Shaping a minibinder against the ribosomal silencing factor RsfS

The binder covers a stretch of ribosomal silencing factor RsfS, here from Spirochaetota, where strands bearing aromatic, aliphatic and acidic side chains are bordered by loops and helix. It is a 65-residue helical protein that meets this surface mainly through its first helix. All structures and outcomes described here come from computational prediction, and none has been measured in an experiment.

The target sequence is: MAEKKLTKIEKQEIIKDACELAKLLDSKKGIDLVLLDVEKLTPIADVFLIVSSESFTHSKALEDYSMNLLEEKGYKRMNKANIFPENPWILLDYGPIIIHIFMKEARDYYELHKLWYDAEKIEF

The starting binder is: SFSAREILYDYQVAASIIPYAKNLSKEEAKEALKIVNEYLKKYSSPYIRPILEEAKKKLEERLAQ

This is the structural model for those sequences.
Amino acid sequence: MAEKKLTKIEKQEIIKDACELAKLLDSKKGIDLVLLDVEKLTPIADVFLIVSSESFTHSKALEDYSMNLLEEKGYKRMNKANIFPENPWILLDYGPIIIHIFMKEARDYYELHKLWYDAEKIEF
Amino acid sequence: SFSAREILYDYQVAASIIPYAKNLSKEEAKEALKIVNEYLKKYSSPYIRPILEEAKKKLEERLAQ
């Protein structure tokens, strides 16, 4: 069951952590990085981080950076790693923060299937 | 009756197959097609079925090669 109970202060902490992650992945050359406030659009998360990579190896590096930062801050991963060794879409579900890492070649395809057209962008 | 999180995960699996299907071995494509067919039995929503049908189409094209 996906349920969250957030105070205004807890929401601010999640956004701060997501912004810190966004800055980290940008410094690691993540492409077209976007933070979306999805709280009003879905019950499963507060923030989506969407980023593209140059290669499968780059995607794996961005995944590792994301896991390290969020787990150090106390977030726990809710989804299991997918079995595809070279996945064009890596999804990391950390509860209030969900990270989507796309191979850049695949990102345009998945934008045709965008799920959250009306989400507010968060500046970082 | 399916949670939003479960739908997201199944959507992500099906969507990931589409650009990658032609790189799968025939054995891998058969296994992926089983998964997609199970999702087609599971979901009737017009939201997810188009991505499932596209994944199925790409896998069938791969299997015909």
């Amino acid at each position: 069951m996906a349920e969250k109970k957030l105070t205004k202060i807890e929401k601010q902490e999640i956004i701060k952590d997501a912004c810190e992650l966004a800055k980290l992945l940008d410094s690691k050359k993540g492409i077209d990085l976007v933070l979306l406030d999805v709280e009003k659009l879905t019950p499963i998360a507060d923030v989506f981080l969407i980023v593209s990579s140059e290669s499968f190896t780059h995607s794996k590096a961005l995944e590792d950076y994301s896991m390290n930062l969020l787990e150090e801050k106390g977030y726990k991963r809710m989804n299991k790693a997918n079995i595809f060794p070279e996945n064009p879409w890596i999804l990391l579900d950390y509860g209030p923060i969900i990270i989507h890492i796309f191979m850049k070649e695949a990102r345009d395809y998945y934008e045709l299937h965008k799920l959250w057209y009306d989400a507010e962008k968060i500046e970082f | 009756s399916f949670s939003a999180r479960e739908i997201l995960y199944d959507y992500q699996v099906a969507a990931s197959i589409i650009p990658y299907a032609k790189n799968l071995s025939k054995e891998e494509a058969k296994e992926a097609l089983k998964i997609v067919n199970e999702y087609l039995k599971k979901y009737s929503s017009p939201y997810i079925r188009p991505i499932l049908e596209e994944a199925k189409k790409k896998l069938e094209e791969r299997l015909a090669q």

Each round alters the working design, the best so far, and is judged against it. Edited residues belong to the binder, and the residues they contact belong to the target.

The first round puts valine in place of Ala15 and asparagine in place of Ser16. Ala15 rests on Trp89 and Tyr110, Ser16 hydrogen-bonds to Asn87, and both backbones bond to Tyr110. The predicted effect is positive, and both edits enter the working design. Val15 keeps the alanine's contacts. Asn16 gives up Tyr110 but retains Asn87, bonds to the Trp89 backbone and packs against Phe84, Pro88 and Trp89. Slightly larger side chains probably fill this region better, though their contributions cannot be separated.

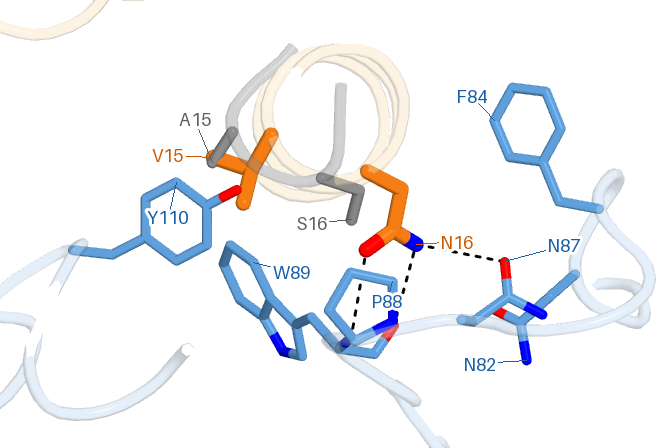
Asn16 and Val15 near the target's Asn87, Trp89 and Tyr110, with old side chains gray, new ones orange and target residues blue. Only one of the repeated predictions is pictured each time, with dashes for its possible hydrogen bonds; the description keeps to bonds found in a majority of the models.

Round two tries leucine in place of Arg5, arginine in place of Tyr9 and alanine in place of Ile17. Arg5 forms a salt bridge with Asp93, bonds to the Ile44 backbone and lies against Ile44 and Met78. Tyr9 also bonds to Asp93 while covering Asn79 and Leu91, and Ile17 touches Phe84. A large predicted loss follows, with no reliable placement of the binder. Changing both partners of Asp93 at once may be responsible.

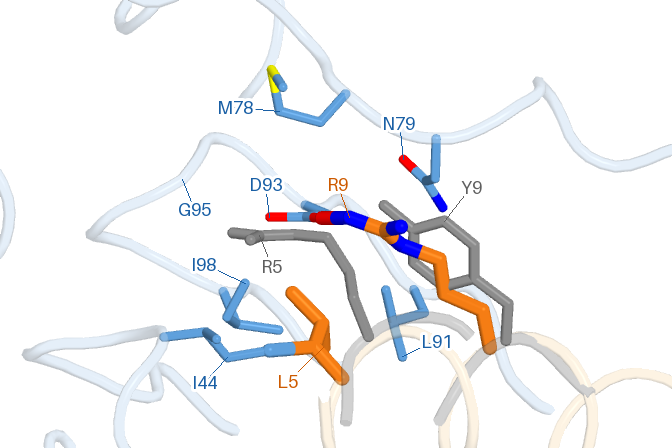
Leucine at 5 and arginine at 9, with the target's Ile44, Leu91 and Asp93.

Methionine in place of Arg5 comes next, with valine in place of both Ile18 and Leu24. Arg5 holds Asp93 and Ile44, Ile18 grazes Tyr110, and Leu24 leans on Phe84. The predicted effect is neutral, and the edits are not kept. Met5 packs against Ile44 and Asp93 without a salt bridge, Val18 still grazes Tyr110, and Val24 has no steady partner. A long, flexible chain seems able to substitute for arginine, although new contacts from binder residues 13 and 51 may compensate.

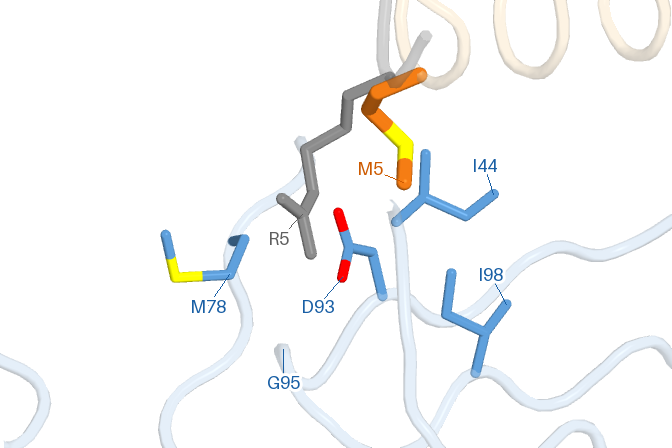
Methionine at 5, with the target's Ile44, Met78 and Asp93.

In round four, valine stands in place of Leu8, which contacts Trp89, Leu91 and His100, and tryptophan in place of Tyr47, which contacts Leu115. The result is a predicted loss. Trp47 keeps its partner, whereas Val8 only brushes Ile44 and Leu91, and the binder's Asn16 loses its bond to Asn87. Valine is probably too short to reach the hydrophobic strand surface.

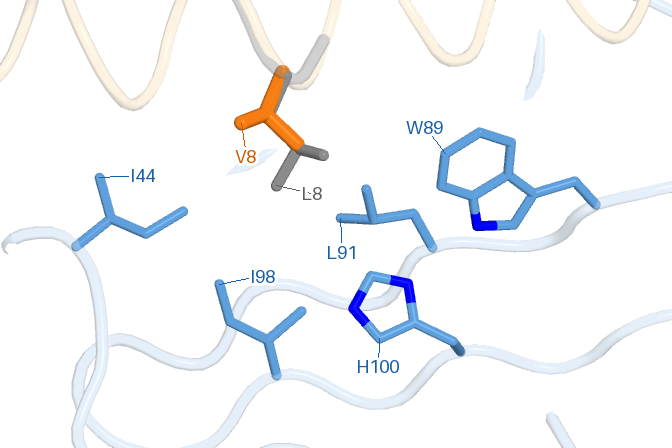
Valine at 8, with the target's Ile44, Trp89, Leu91 and His100.

Round five has one edit, asparagine in place of Arg5, the residue that links Asp93 with the Ile44 backbone. The predicted effect is strongly negative. Asn5 still touches Ile44 and hydrogen-bonds to Asp93, but the salt bridge, backbone bond and Met78 contact are gone. Since the methionine variant also lacks these, asparagine's short reach and small nonpolar surface are likelier causes than the missing charge alone.

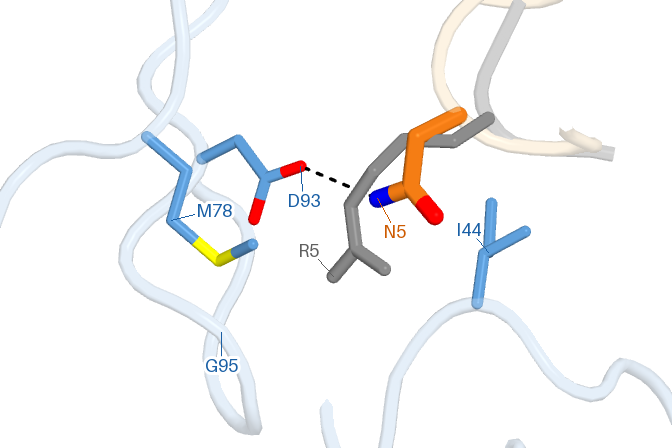
Asparagine at 5, with the target's Ile44, Met78 and Asp93.

Round six places asparagine in place of Gln12, which bonds to Asn82 and the Trp89 backbone and packs on Trp89 and Leu91. The prediction is essentially unchanged, so glutamine stays. The shorter amide preserves the Trp89 and Leu91 contacts, while the Asn82 bond disappears, as does that from the binder's Asn16 to Asn87. Neither bond appears essential.

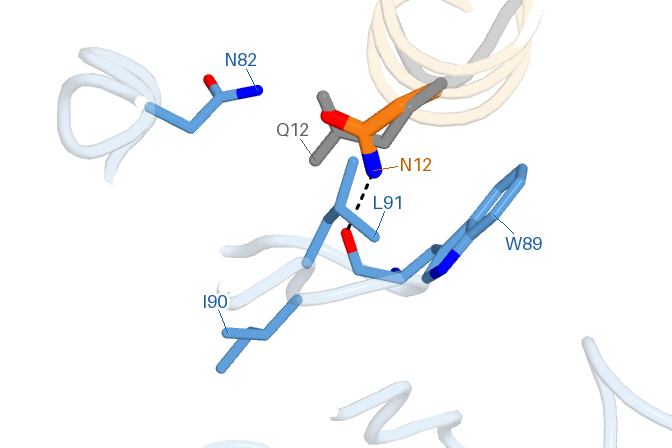
Asparagine at 12, with the target's Asn82, Trp89 and Leu91.

Round seven combines leucine in place of Ala4, asparagine in place of Arg5 and tyrosine in place of Ile18. The old residues respectively touch Pro43, bridge to Asp93 and graze Tyr110. The predicted loss is large, and no dependable complex emerges. Asn5 is costly by itself, so little can be inferred about the other two.

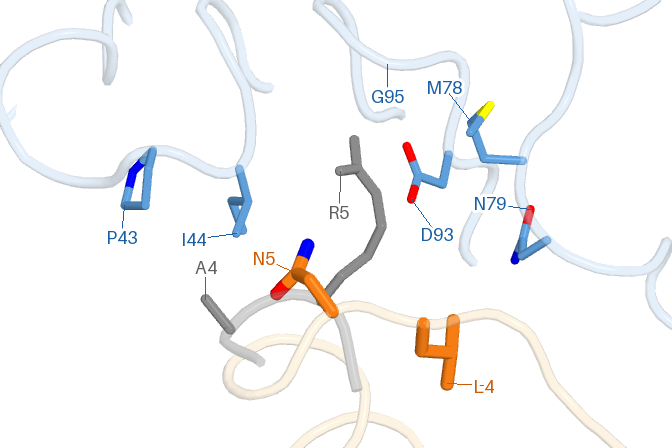
Leucine at 4 and asparagine at 5, with the target's Pro43, Ile44 and Asp93.

Next come glutamine in place of Tyr9, which covers Asn79 and Leu91 and bonds to Asp93, and tyrosine in place of Glu54, which bonds to Tyr109. The predicted effect is sharply negative, leaving the binder's position uncertain. Glutamine can hydrogen-bond but lacks the broad ring, a plausible explanation, though the edit at 54 may share the blame.

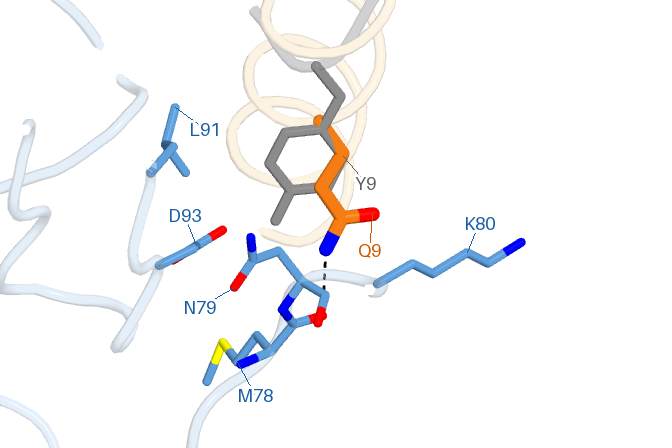
Glutamine at 9, with the target's Asn79, Leu91 and Asp93.

Round nine pairs asparagine in place of Gln12, a partner of Asn82, Trp89 and Leu91, with phenylalanine in place of Val13, which scarcely reaches Ile83. This brings a predicted gain, and both are carried forward. Asn12 keeps Trp89 and Leu91, and Phe13 packs against Phe84. Because Asn12 alone is neutral, the benefit probably comes from the new meeting of aromatic rings.

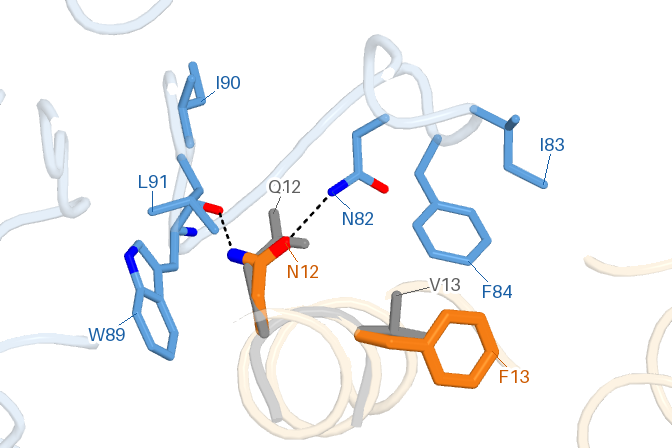
Asparagine at 12 and phenylalanine at 13, with the target's Ile83, Phe84 and Trp89.

Round ten introduces serine in place of Arg5, arginine in place of Asn12 and phenylalanine in place of Ile18. These positions engage Asp93 and Ile44, Trp89 and Leu91, and Tyr110, respectively. There is a large predicted loss and no trustworthy binding arrangement. Serine is even shorter than asparagine and may suffice to explain it, though arginine could also crowd Trp89.

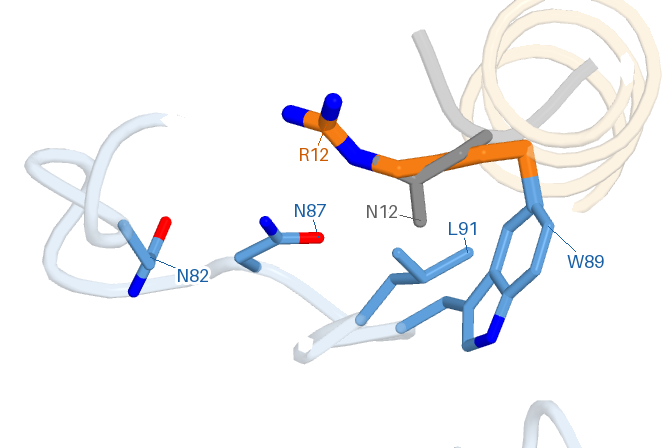
Arginine at 12, with the target's Asn82, Trp89 and Leu91.

The edits of round eleven are arginine in place of Ala4, which sits on Pro43, and aspartate in place of Asn12, which bonds to the Trp89 backbone. With no appreciable predicted change, neither is adopted. Arg4 only skims Ile44. Asp12 stays against Trp89 and Leu91 but bonds to Asn82 instead, suggesting that a compact polar residue here can use either partner.

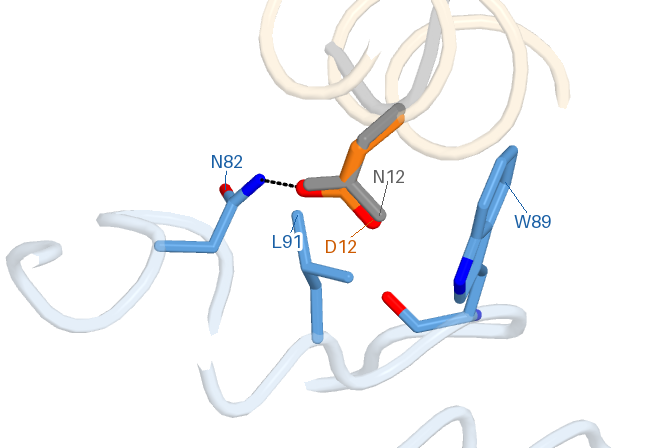
Aspartate at 12, with the target's Asn82, Trp89 and Leu91.

Round twelve sets tyrosine in place of Arg5, phenylalanine in place of Leu8 and methionine in place of Tyr20. Arg5 bridges to Asp93, Leu8 contacts Trp89, Leu91, His100 and Trp116, and Tyr20 now lies on Phe84 and Pro85. The predicted effect is heavily negative. Met20 keeps those partners and Phe8 spreads to Ile44, Phe48 and Ile98, but Tyr5 retains only Ile44, and the binder's Phe13 and Asn16 leave Phe84. Two bulky rings may displace the helix, outweighing the added packing.

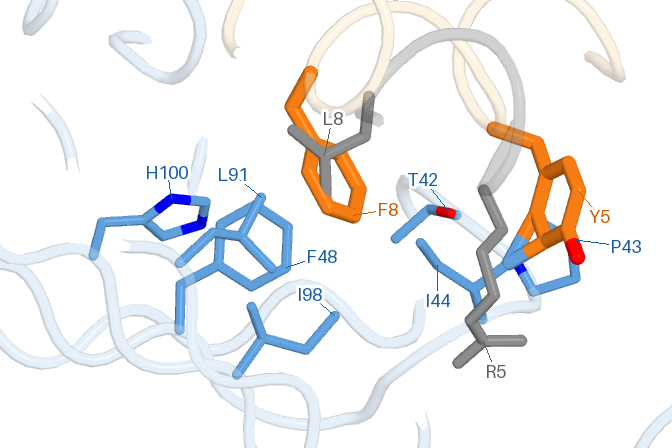
Phenylalanine at 8 and tyrosine at 5, with the target's Ile44, Phe48 and Leu91.

Two charge reversals make up round thirteen: glutamate in place of Arg5, the salt-bridge partner of Asp93, and lysine in place of Glu54, now only lightly touching Tyr109 and Tyr110. The outcome is a large predicted loss. Lys54 bonds to Tyr109, while Glu5 touches Ile44 and brings its negative charge close to Asp93. Repulsion between the two acids is the likeliest cause.

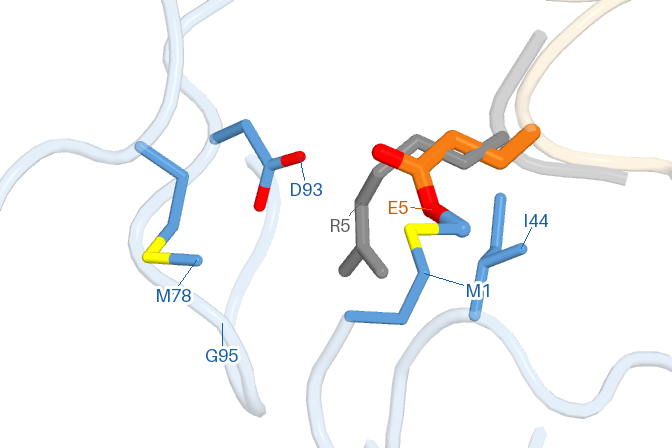
Glutamate at 5, with the target's Ile44, Met78 and Asp93.

Round fourteen tests only glutamate in place of Ala4, the neighbour of Pro43. The predicted effect is negligible, and alanine remains. Glu4 keeps Pro43 and adds a hydrogen bond to Thr42. At the interface edge, such a bond may do little more than replace one with water.

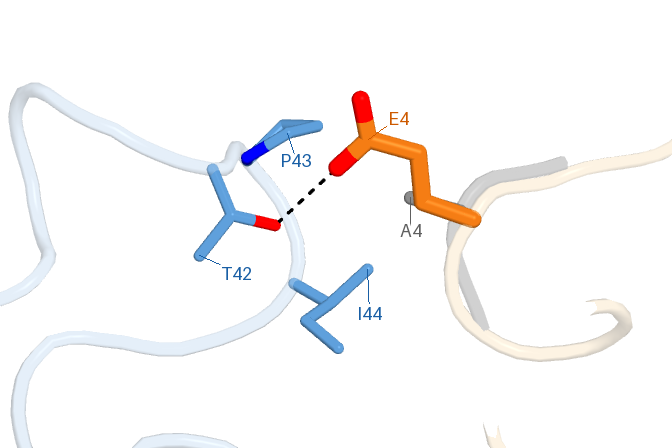
Glutamate at 4, with the target's Thr42, Pro43 and Ile44.

In round fifteen the edit is leucine in place of Pro19, which at this stage rests on Pro88. A predicted gain results, and Leu19 joins the working design. It keeps Pro88 and extends to Glu105 and Ala106. The binder's Ile18 gains Tyr109 and its Tyr20 gains Phe56 and a bond to Glu86, although its Leu8 and Asn16 shed some contacts. Leucine probably helps by spanning from the target's loop to its helix, and removing proline may also relax the binder's helix.

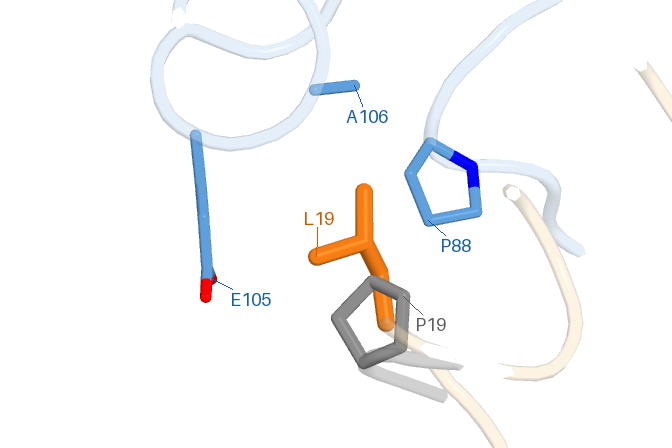
Leucine at 19, with the target's Pro88, Glu105 and Ala106 and the old binder overlaid on the new pose.

Round sixteen uses isoleucine in place of Leu8, which lies on Trp89 and Leu91, and asparagine in place of Ile35, which grazes Ile83. Here the predicted effect is negative. Ile8 touches only Leu91, and Asn35 has no lasting contact. Like valine, isoleucine branches near the backbone and misses Trp89, so shape seems to matter, though Asn35 could also disturb the binder's own packing.

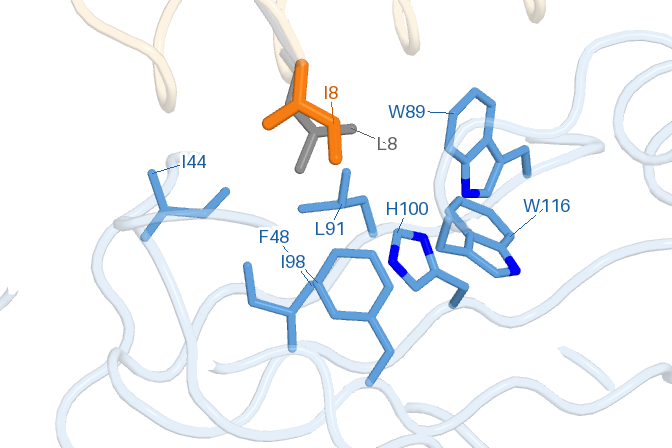
Isoleucine at 8, with the target's Ile44, Trp89 and Leu91.

Round seventeen brings arginine in place of Leu19, isoleucine in place of Leu24 and valine in place of Ile51. Leu19 spans Pro88, Glu105 and Ala106, Leu24 touches Phe84, and Ile51 touches Tyr109. The predicted loss is large. Ile24 keeps Phe84, but Arg19 holds only Pro88, forming no salt bridge with Glu105, and Val51 loses steady contact. The binder's Ile18 and Tyr20 also release Tyr109 and Phe56. Much of the packing that arrived with leucine is undone, which probably contributes.

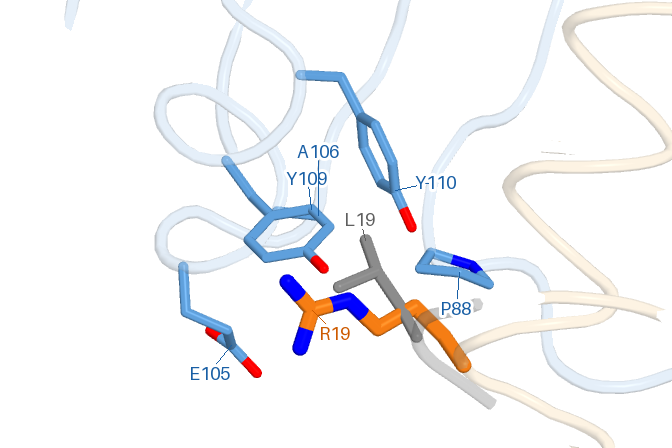
Arginine at 19, with the target's Pro88, Glu105 and Ala106.

Round eighteen joins glutamate in place of Ala4, glycine in place of Ala32 and alanine in place of Ile51. Ala4 contacts Pro43, Ala32 grazes Phe84, and Ile51 packs against Tyr109. The predicted effect is positive, and all three are kept. Glu4 bonds to Thr42 and leans on Ile44, while Gly32 and Ala51 only brush their old partners. Elsewhere the binder's Glu28 reaches Phe84 and its Asn16 regains Asn87. Glu4 alone was neutral earlier, and the contacts do not clearly explain the gain, though smaller side chains might let the helices settle differently.

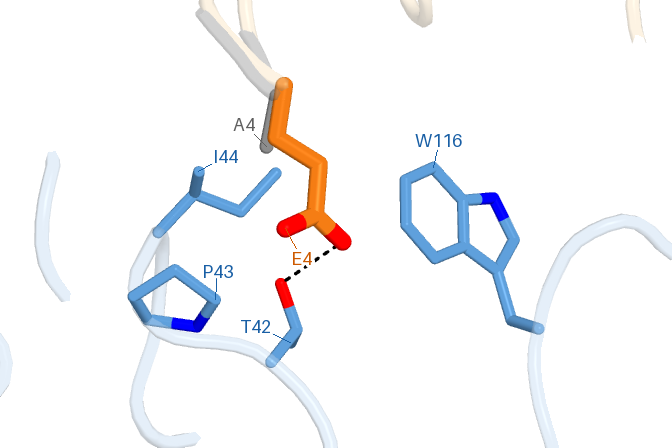
Glutamate at 4, with the target's Thr42, Pro43 and Ile44.

This design is the best overall, with a large predicted gain over the start and a confidently modelled interface. It carries Glu4, Asn12, Phe13, Val15, Asn16, Leu19, Gly32 and Ala51.

Its sequence is: SFSEREILYDYNFAVNIILYAKNLSKEEAKEGLKIVNEYLKKYSSPYIRPALEEAKKKLEERLAQ

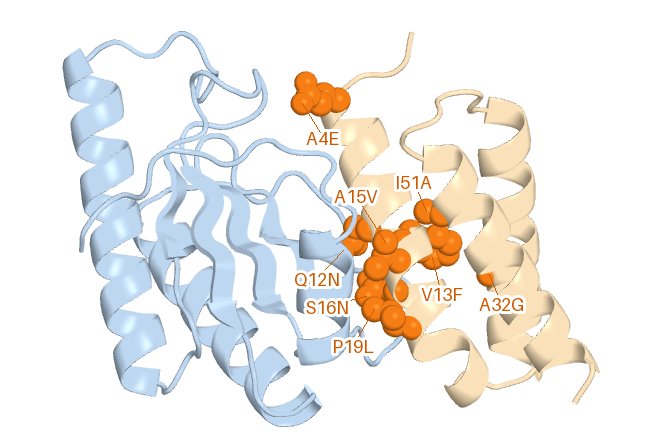
The final complex, with the target pale blue, the binder pale orange and side chains that differ from the start as orange spheres.

The predictions favor a binder whose first helix runs from the target's Ile44 and Asp93, across Leu91 and Trp89, to Phe84 and Pro88. Binder position 5 wants a long, flexible side chain, with arginine pairing with Asp93 and methionine apparently tolerated. Leucine at 8 and tyrosine at 9 cover the strands, although their replacements were tested only alongside other edits. Compact polar residues at 12 and 16 suit the Trp89 backbone and adjoining loop, with valine at 15 against the Trp89 ring. Phenylalanine at 13 supplies a partner for Phe84, and leucine at 19 links Pro88 to Glu105 and Ala106. Position 4 is comparatively permissive. The predictions argue against short, acidic or aromatic residues at 5, valine or isoleucine at 8, losing the ring at 9 and arginine at 19, and they give little reward for an extra hydrogen bond at the rim alone.